# Fitting a minibinder to a Cryptosporidium acylphosphatase

The binder covers a patch of Cryptosporidium acylphosphatase where a helix lies beside the C-terminal strand. Nonpolar side chains fill the middle of this surface, and charged ones border it.

Target sequence: MLRCEFEVFGKVQGVSFRKYTFLKANELDIFGWCKNTSSGTVIGELEGDEDSVLKMIDFLKKEGSPGSVINKCVVSNSQTVTEHVFDSFRIKM

Starting binder, 81 residues: MPTDEQILRALREALDFATEYMLSKAKRKKYRKVAMRLEIRREGDDYVFTAYLRFSRGGREEDVPLTLRLYGSGDAELYAN

Co-folded model of the target and the binder:
Amino acid sequence: MLRCEFEVFGKVQGVSFRKYTFLKANELDIFGWCKNTSSGTVIGELEGDEDSVLKMIDFLKKEGSPGSVINKCVVSNSQTVTEHVFDSFRIKM
Amino acid sequence: MPTDEQILRALREALDFATEYMLSKAKRKKYRKVAMRLEIRREGDDYVFTAYLRFSRGGREEDVPLTLRLYGSGDAELYAN
């Protein structure tokens, strides 16, 4: 399994970005969380099968929600893990 | 304790997310029948909204609880499993 952190920059708040992130994460069996920041970005963590995490990152970089404009997605602190830390994908509001 | 406004907003969000989750999953997995039951519980100062989503196709059924927890602070979390 892979675990990593992300931050998405652009027009990503007030455009249902967290909702579509949640739906995609559940589609791919990704655990973790996402949250709006006071800086106007969306941050979170992803945990899951490596192929699924890479697909999830691709979604965050290229697609997002219908109303969103993604300027940049920074992925950091990637690590290979053997056990889950998360038990679901959570939207923190 | 959350305010009445916070509780009503959380309810609307829970239903919106549950509806979108049902539509997305039913289309993706080609389920033919979907049903929802909503429960609202108070746990201490928190309010817990659980949408129990049932999907079916032929003789197969899948049950998914989708939960929105509204904390006493006014913060909230939403998840499915």
């Amino acid at each position: 399994m892979l675990r990593c952190e992300f931050e998405v920059f652009g027009k990503v708040q007030g455009v249902s970005f967290r909702k579509y992130t949640f739906l995609k994460a559940n589609e791919l069996d990704i655990f973790g969380w996402c949250k709006n920041t006071s800086s106007g970005t969306v941050i979170g963590e992803l945990e899951g099968d490596e192929d699924s995490v890479l697909k999830m990152i691709d979604f965050l970089k290229k697609e997002g929600s219908p109303g969103s404009v993604i300027n940049k997605c920074v992925v950091s602190n990637s690590q290979t893990v053997t056990e889950h830390v998360f038990d679901s994908f959570r939207i923190k509001m | 304790m959350p305010t009445d406004e916070q509780i009503l907003r959380a309810l609307r969000e829970a239903l919106d997310f549950a509806t979108e989750y049902m539509l997305s999953k039913a289309k993706r997995k080609k389920y033919r029948k979907v049903a929802m039951r909503l429960e609202i519980r108070r746990e201490g100062d928190d309010y817990v909204f659980t949408a129990y989503l049932r999907f079916s196709r032929g003789g197969r059924e899948e049950d998914v609880p989708l939960t929105l927890r509204l904390y006493g602070s006014g913060d909230a979390e939403l998840y499915a499993n």

The binder's first helix faces target residues K19, F22, L23, N26 and E27, while its fourth strand pairs with the target strand running through R90, I91, K92 and M93. All structures and binding effects described here are computed, not measured. Each round mutates the baseline, meaning the best binder so far, and is compared with it.

## Round 1: Y21V and L78M

Binder Y21, in the first helix, rests against target F22, L23 and N26. Binder L78, in the fourth strand, touches target F22 and I91 and forms a backbone hydrogen bond with I91. Together, Y21V and L78M are predicted to impair binding severely.

The valine only grazes target L23, the methionine retains just the backbone bond, and binder R28 leaves target E27. Lost packing around target F22 is a likely cause, though the two mutations cannot be judged separately.

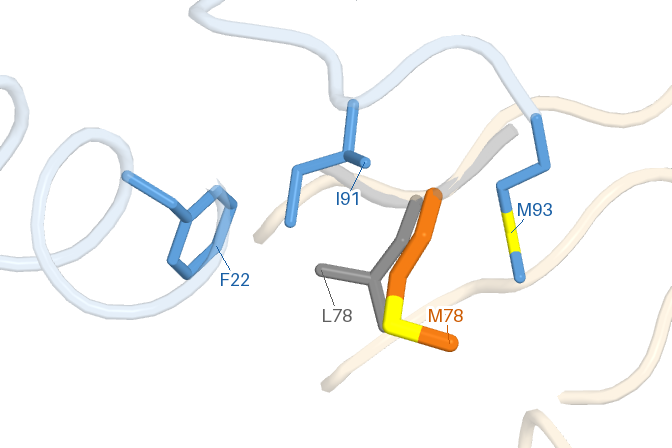
L78M beside target F22, I91 and M93, with the old side chain in gray, the new one in orange and target residues in blue. The close-ups each come from a single predicted structure, whose polar contacts are dashed; some don't hold up in repeat predictions, and the text doesn't count them.

## Round 2: E20Y

Binder E20 lies against K19 on the target helix. Substituting tyrosine is computed to be unfavorable.

The new ring touches target K19, L23 and Y20, hydrogen bonding to the last, but binder Y21 loses target N26. The bulky ring may make its contacts at its neighbor's expense.

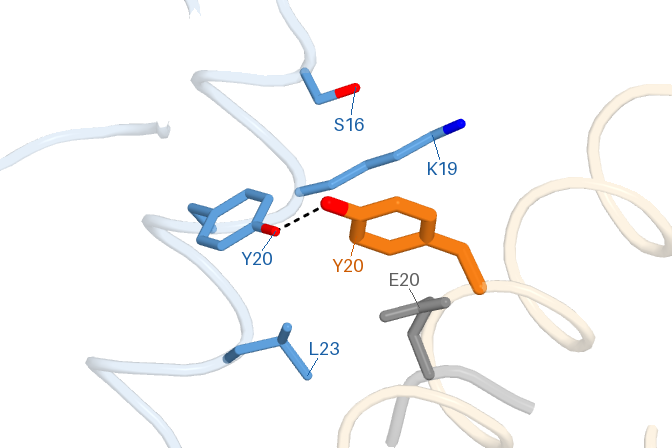
E20Y with target S16, K19, Y20 and L23.

## Round 3: A76Y

In the fourth strand, binder A76 touches target M93 and shares a backbone hydrogen bond with it. A76Y is predicted to impair binding greatly.

Tyrosine preserves both interactions, while binder L68, in the third strand, loses its contact with M93. A larger side chain may disturb how this terminal methionine settles against the binder.

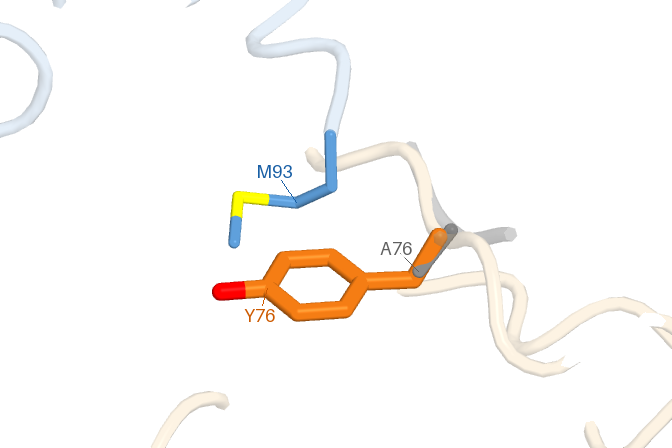
A76Y next to target M93.

## Round 4: E20D and L78R

E20D shortens the binder side chain touching target K19, and L78R replaces the leucine that meets target F22 and I91. The pair is computed to be highly unfavorable.

No reliable bound arrangement emerges, so there are no new contacts to interpret. Placing arginine's charge among nonpolar groups could be costly, but the aspartate may also contribute.

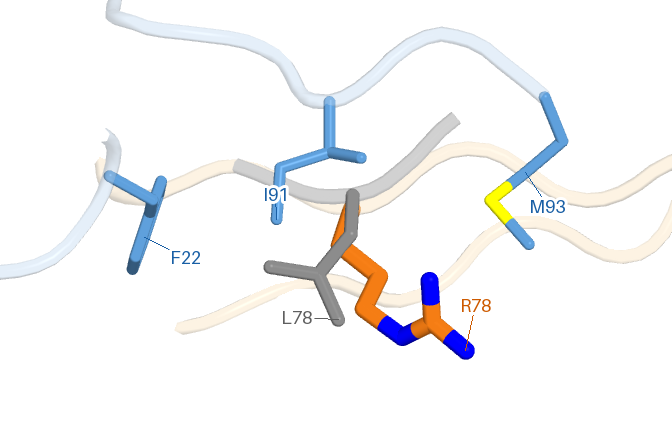
L78R with target F22, I91 and M93.

## Round 5: E77K

Binder E77, in the fourth strand, forms a salt bridge with target R90 and lies against target K92. Reversing its charge is predicted to impair binding sharply.

Again the binder cannot be placed with confidence. The chemistry suggests a reason: lysine exchanges attraction for repulsion beside two positive target residues.

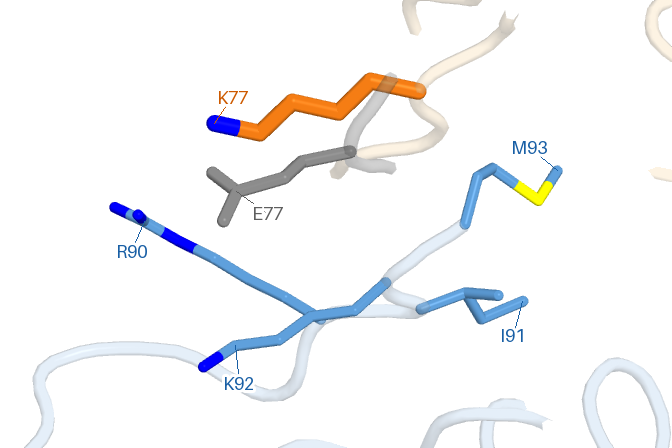
E77K alongside target R90, I91, K92 and M93.

## Round 6: Y21I

This mutation puts isoleucine in place of the binder tyrosine spanning target F22, L23 and N26. The computed effect is strongly unfavorable.

Isoleucine reaches F22 and L23 but not N26. Binder R28 loses target E27 and binder L68 loses target M93, although binder E20 gains a salt bridge with target K19. A short, β-branched side chain probably covers the target helix less well than a broad ring.

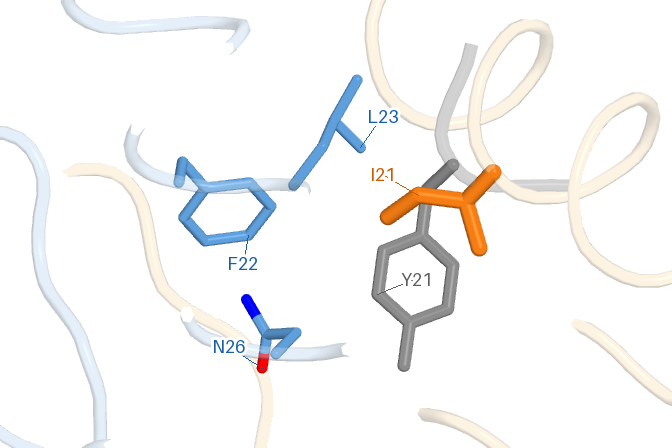
Y21I facing target F22, L23 and N26.

## Round 7: Y21L

Leucine now replaces the same tyrosine, which touches target F22, L23 and N26. Y21L is predicted to impair binding, though less than Y21I.

Only the contact with target L23 remains. Leucine suits a helix better than isoleucine, which may soften the penalty, but neither matches tyrosine's reach.

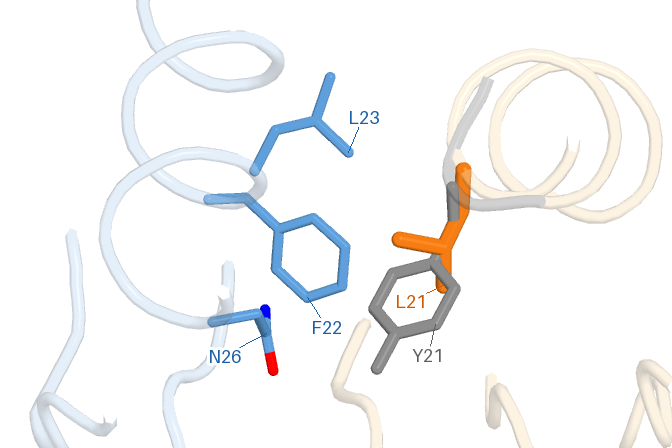
Y21L facing target F22, L23 and N26.

## Round 8: M22A

Binder M22 belongs to the first helix and makes no consistent contact with the target. Trimming it to alanine is predicted to improve binding, and M22A joins the baseline.

The alanine also stays clear of the target, so contacts do not explain the gain. Its strong helix preference might help the binder hold its shape.

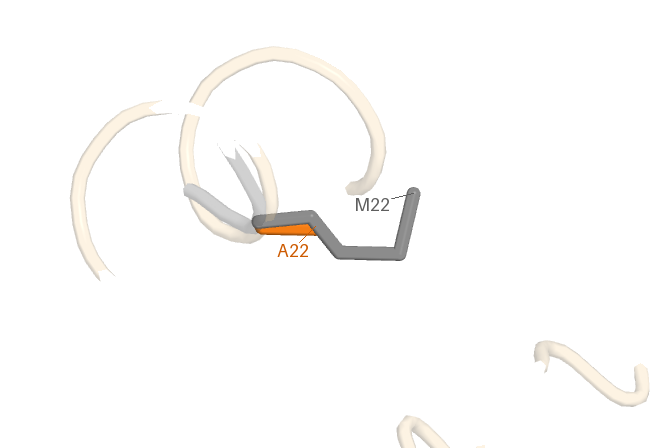
M22A, with no target residue near enough to be shown.

## Round 9: L78K and Y79W

These mutations alter neighbors in the binder's fourth strand: L78 touches target F22 and I91, and Y79 touches target S88 and R90. The combination is computed to be unfavorable.

Tryptophan keeps the tyrosine's partners. Lysine holds the backbone bond and lies against target I91 and M93, but misses F22. Binder F17 loses target K19 and I91, and the salt bridge to K19 passes from binder D16 to E20. A charge in the nonpolar center is a plausible culprit, although neither mutation is tested alone.

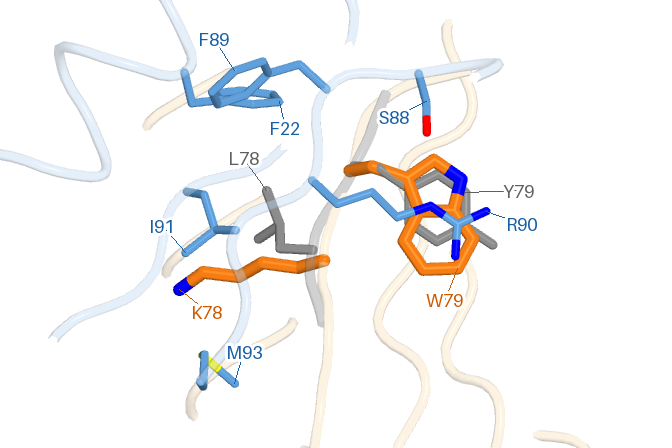
L78K and Y79W with target F22, S88, F89, R90, I91 and M93.

## Round 10: D16W

From the first helix, binder D16 forms a salt bridge with target K19. Tryptophan at this position is predicted to impair binding.

The ring leans on K19 but cannot pair with its charge. Binder E20 also loses K19, and binder Y21 loses target L23. Nonpolar contact appears to be a poor substitute for the ion pair.

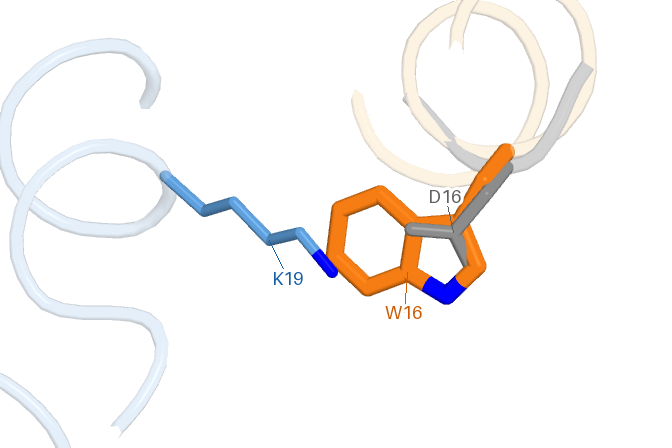
D16W beside target K19.

## Round 11: A76W

Tryptophan replaces the binder alanine that touches and hydrogen bonds to target M93. The prediction is unfavorable.

The backbone bond persists, and the ring contacts target I91 as well as M93. However, binder L68 loses M93 and binder Y79 loses target S88. The added contact may partly offset crowding, which could explain a milder penalty than with tyrosine.

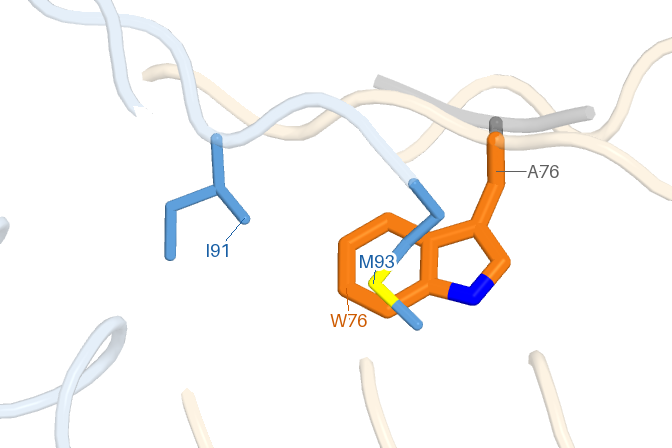
A76W with target I91 and M93.

## Round 12: A76L

Binder A76, the backbone and side-chain partner of target M93, becomes leucine. This is predicted to impair binding by a wide margin.

Leucine keeps both interactions, yet binder L68 again loses M93, and binder D16 loses its salt bridge with target K19. All three enlargements fare worse than alanine, suggesting limited room, though the penalty does not simply follow size.

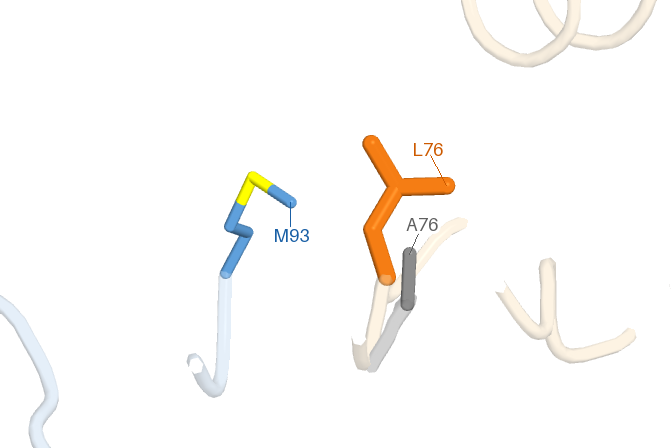
A76L next to target M93.

## Round 13: E20G

E20G removes the binder side chain lying against target K19. Predicted binding is essentially unchanged, and the mutation is not retained.

Glycine merely brushes target K19 and L23. The glutamate therefore seems to contribute little.

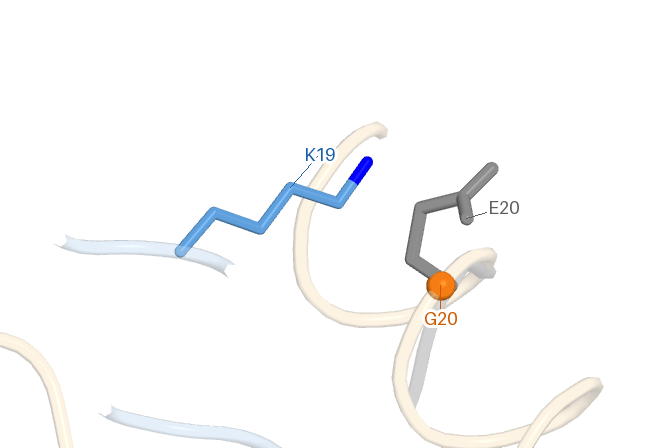
E20G near target K19.

## Round 14: D16A

Alanine replaces the binder aspartate that pairs with target K19. The change is computed to be unfavorable.

Alanine makes no lasting contact with the target. Since both a small and a large uncharged replacement fall short, the missing salt bridge is the simplest explanation.

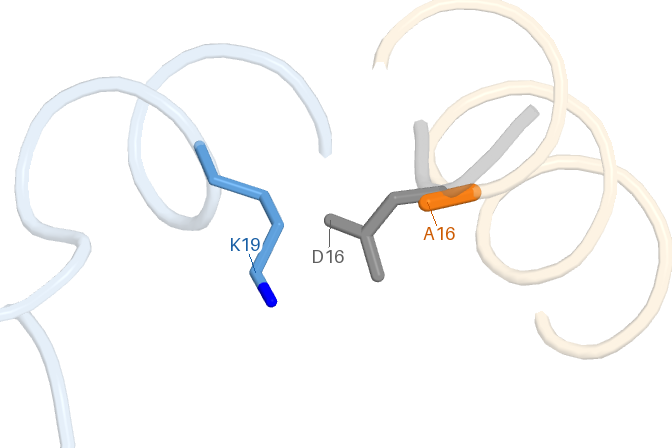
D16A near target K19.

## Round 15: A80F

Near the end of the fourth strand, binder A80 lightly contacts target F22, N26, S88 and F89 in the baseline. A80F is predicted to impair binding.

The ring settles against target F22 and N26, but binder Y21 loses F22 and binder F17 loses target I91. The salt bridge to target K19 shifts from binder D16 to E20. Phenylalanine may compete for surface that the binder's helix already covers.

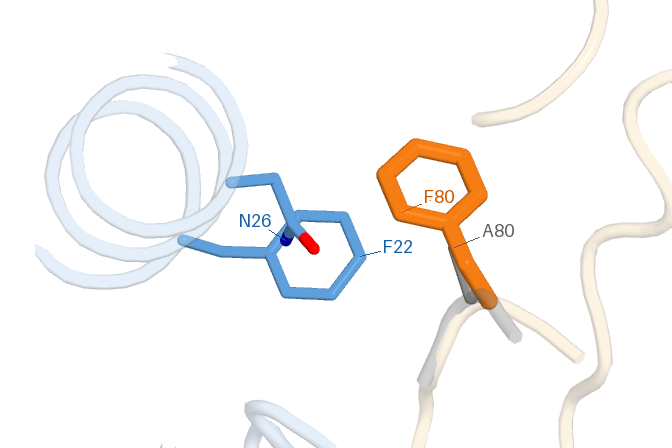
A80F against target F22 and N26.

## Round 16: F17Y

Binder F17 reaches from the first helix to target K19, F22 and I91. Adding a hydroxyl to its ring is computed to be favorable, so F17Y enters the baseline.

Tyrosine keeps those partners and extends to target M93, probably tying the target's helix and strand together more fully. Binder L68 loses M93 here too, so that loss alone is unlikely to explain the results at position 76.

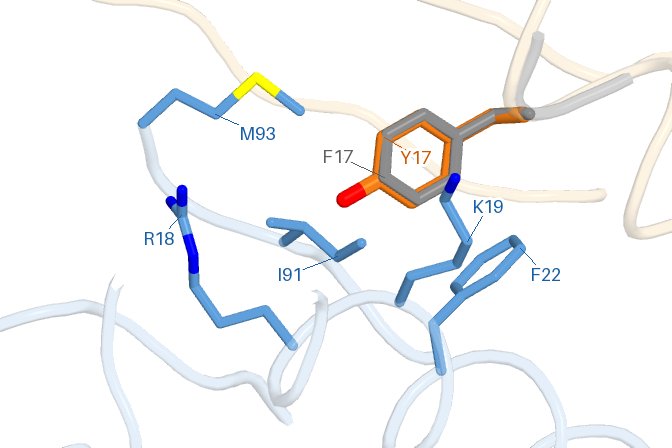
F17Y among target R18, K19, F22, I91 and M93.

## Round 17: E20A and L66I

Binder E20 touches target K19, and binder L66, in the third strand, touches target F22. The double mutation is predicted to improve binding, and both changes are carried forward.

Alanine rests against target K19 and L23, while isoleucine only skims F22. Binder S24 gains target L23, and binder E13 and L68 both meet target M93. A small helix-forming residue may let the helices nestle together, and isoleucine may steady its strand, but the credit cannot be divided.

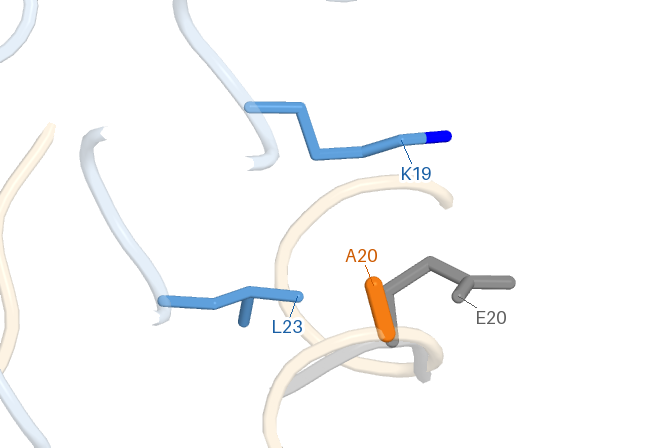
E20A beside target K19 and L23.

## Round 18: L78W

Binder L78 now contacts target F22, I91 and M93 and keeps its backbone bond to I91. Tryptophan here is computed to be very unfavorable.

It retains F22, I91 and the backbone bond but loses M93. Binder Y17 also parts from target F22, and binder A20 from target L23. The large ring probably crowds the center and displaces the binder's helix.

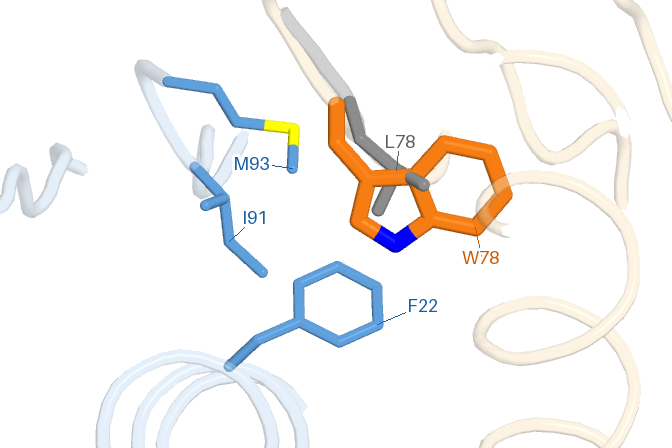
L78W with target F22, I91 and M93.

## The final design

The best design comes from round 17 and carries F17Y, E20A, M22A and L66I. Its interface is modelled with confidence, and it is predicted to bind far better than the starting design.

Final binder: MPTDEQILRALREALDYATAYALSKAKRKKYRKVAMRLEIRREGDDYVFTAYLRFSRGGREEDVPITLRLYGSGDAELYAN

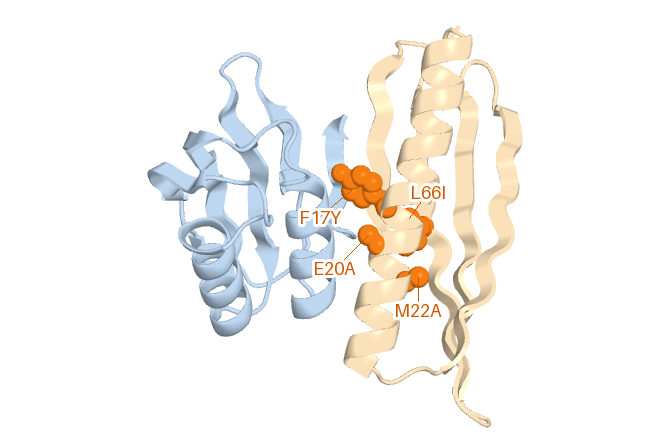
The whole final complex, with the target in pale blue, the binder in pale orange and side chains that differ from the start as orange spheres.

## What this target wants

The predictions favor close, uncrowded coverage of target F22, L23, I91 and M93. Binder tyrosines at 17 and 21 provide much of it, one spanning the target's helix and strand, the other lying along its helix. Leucine suits binder position 78, where it combines nonpolar packing with a backbone bond to target I91. Alanine is preferred at binder position 76, which forms the backbone bond to target M93, and at position 80.

At the border, the predictions favor acidic binder residues: aspartate at 16 for target K19, and glutamate at 77 for target R90. Binder position 20 tolerates a small residue, and the best design has alanine there and at 22, away from the target.

The changes to avoid are removing or reversing those negative charges, replacing binder Y21 with a smaller aliphatic residue, and adding bulk at binder positions 20, 76, 78 or 80. A positive charge at 78 is also suspect, though it appears only alongside other mutations. On this surface, a large side chain that gains contacts of its own often costs its neighbors theirs, and predicted binding suffers.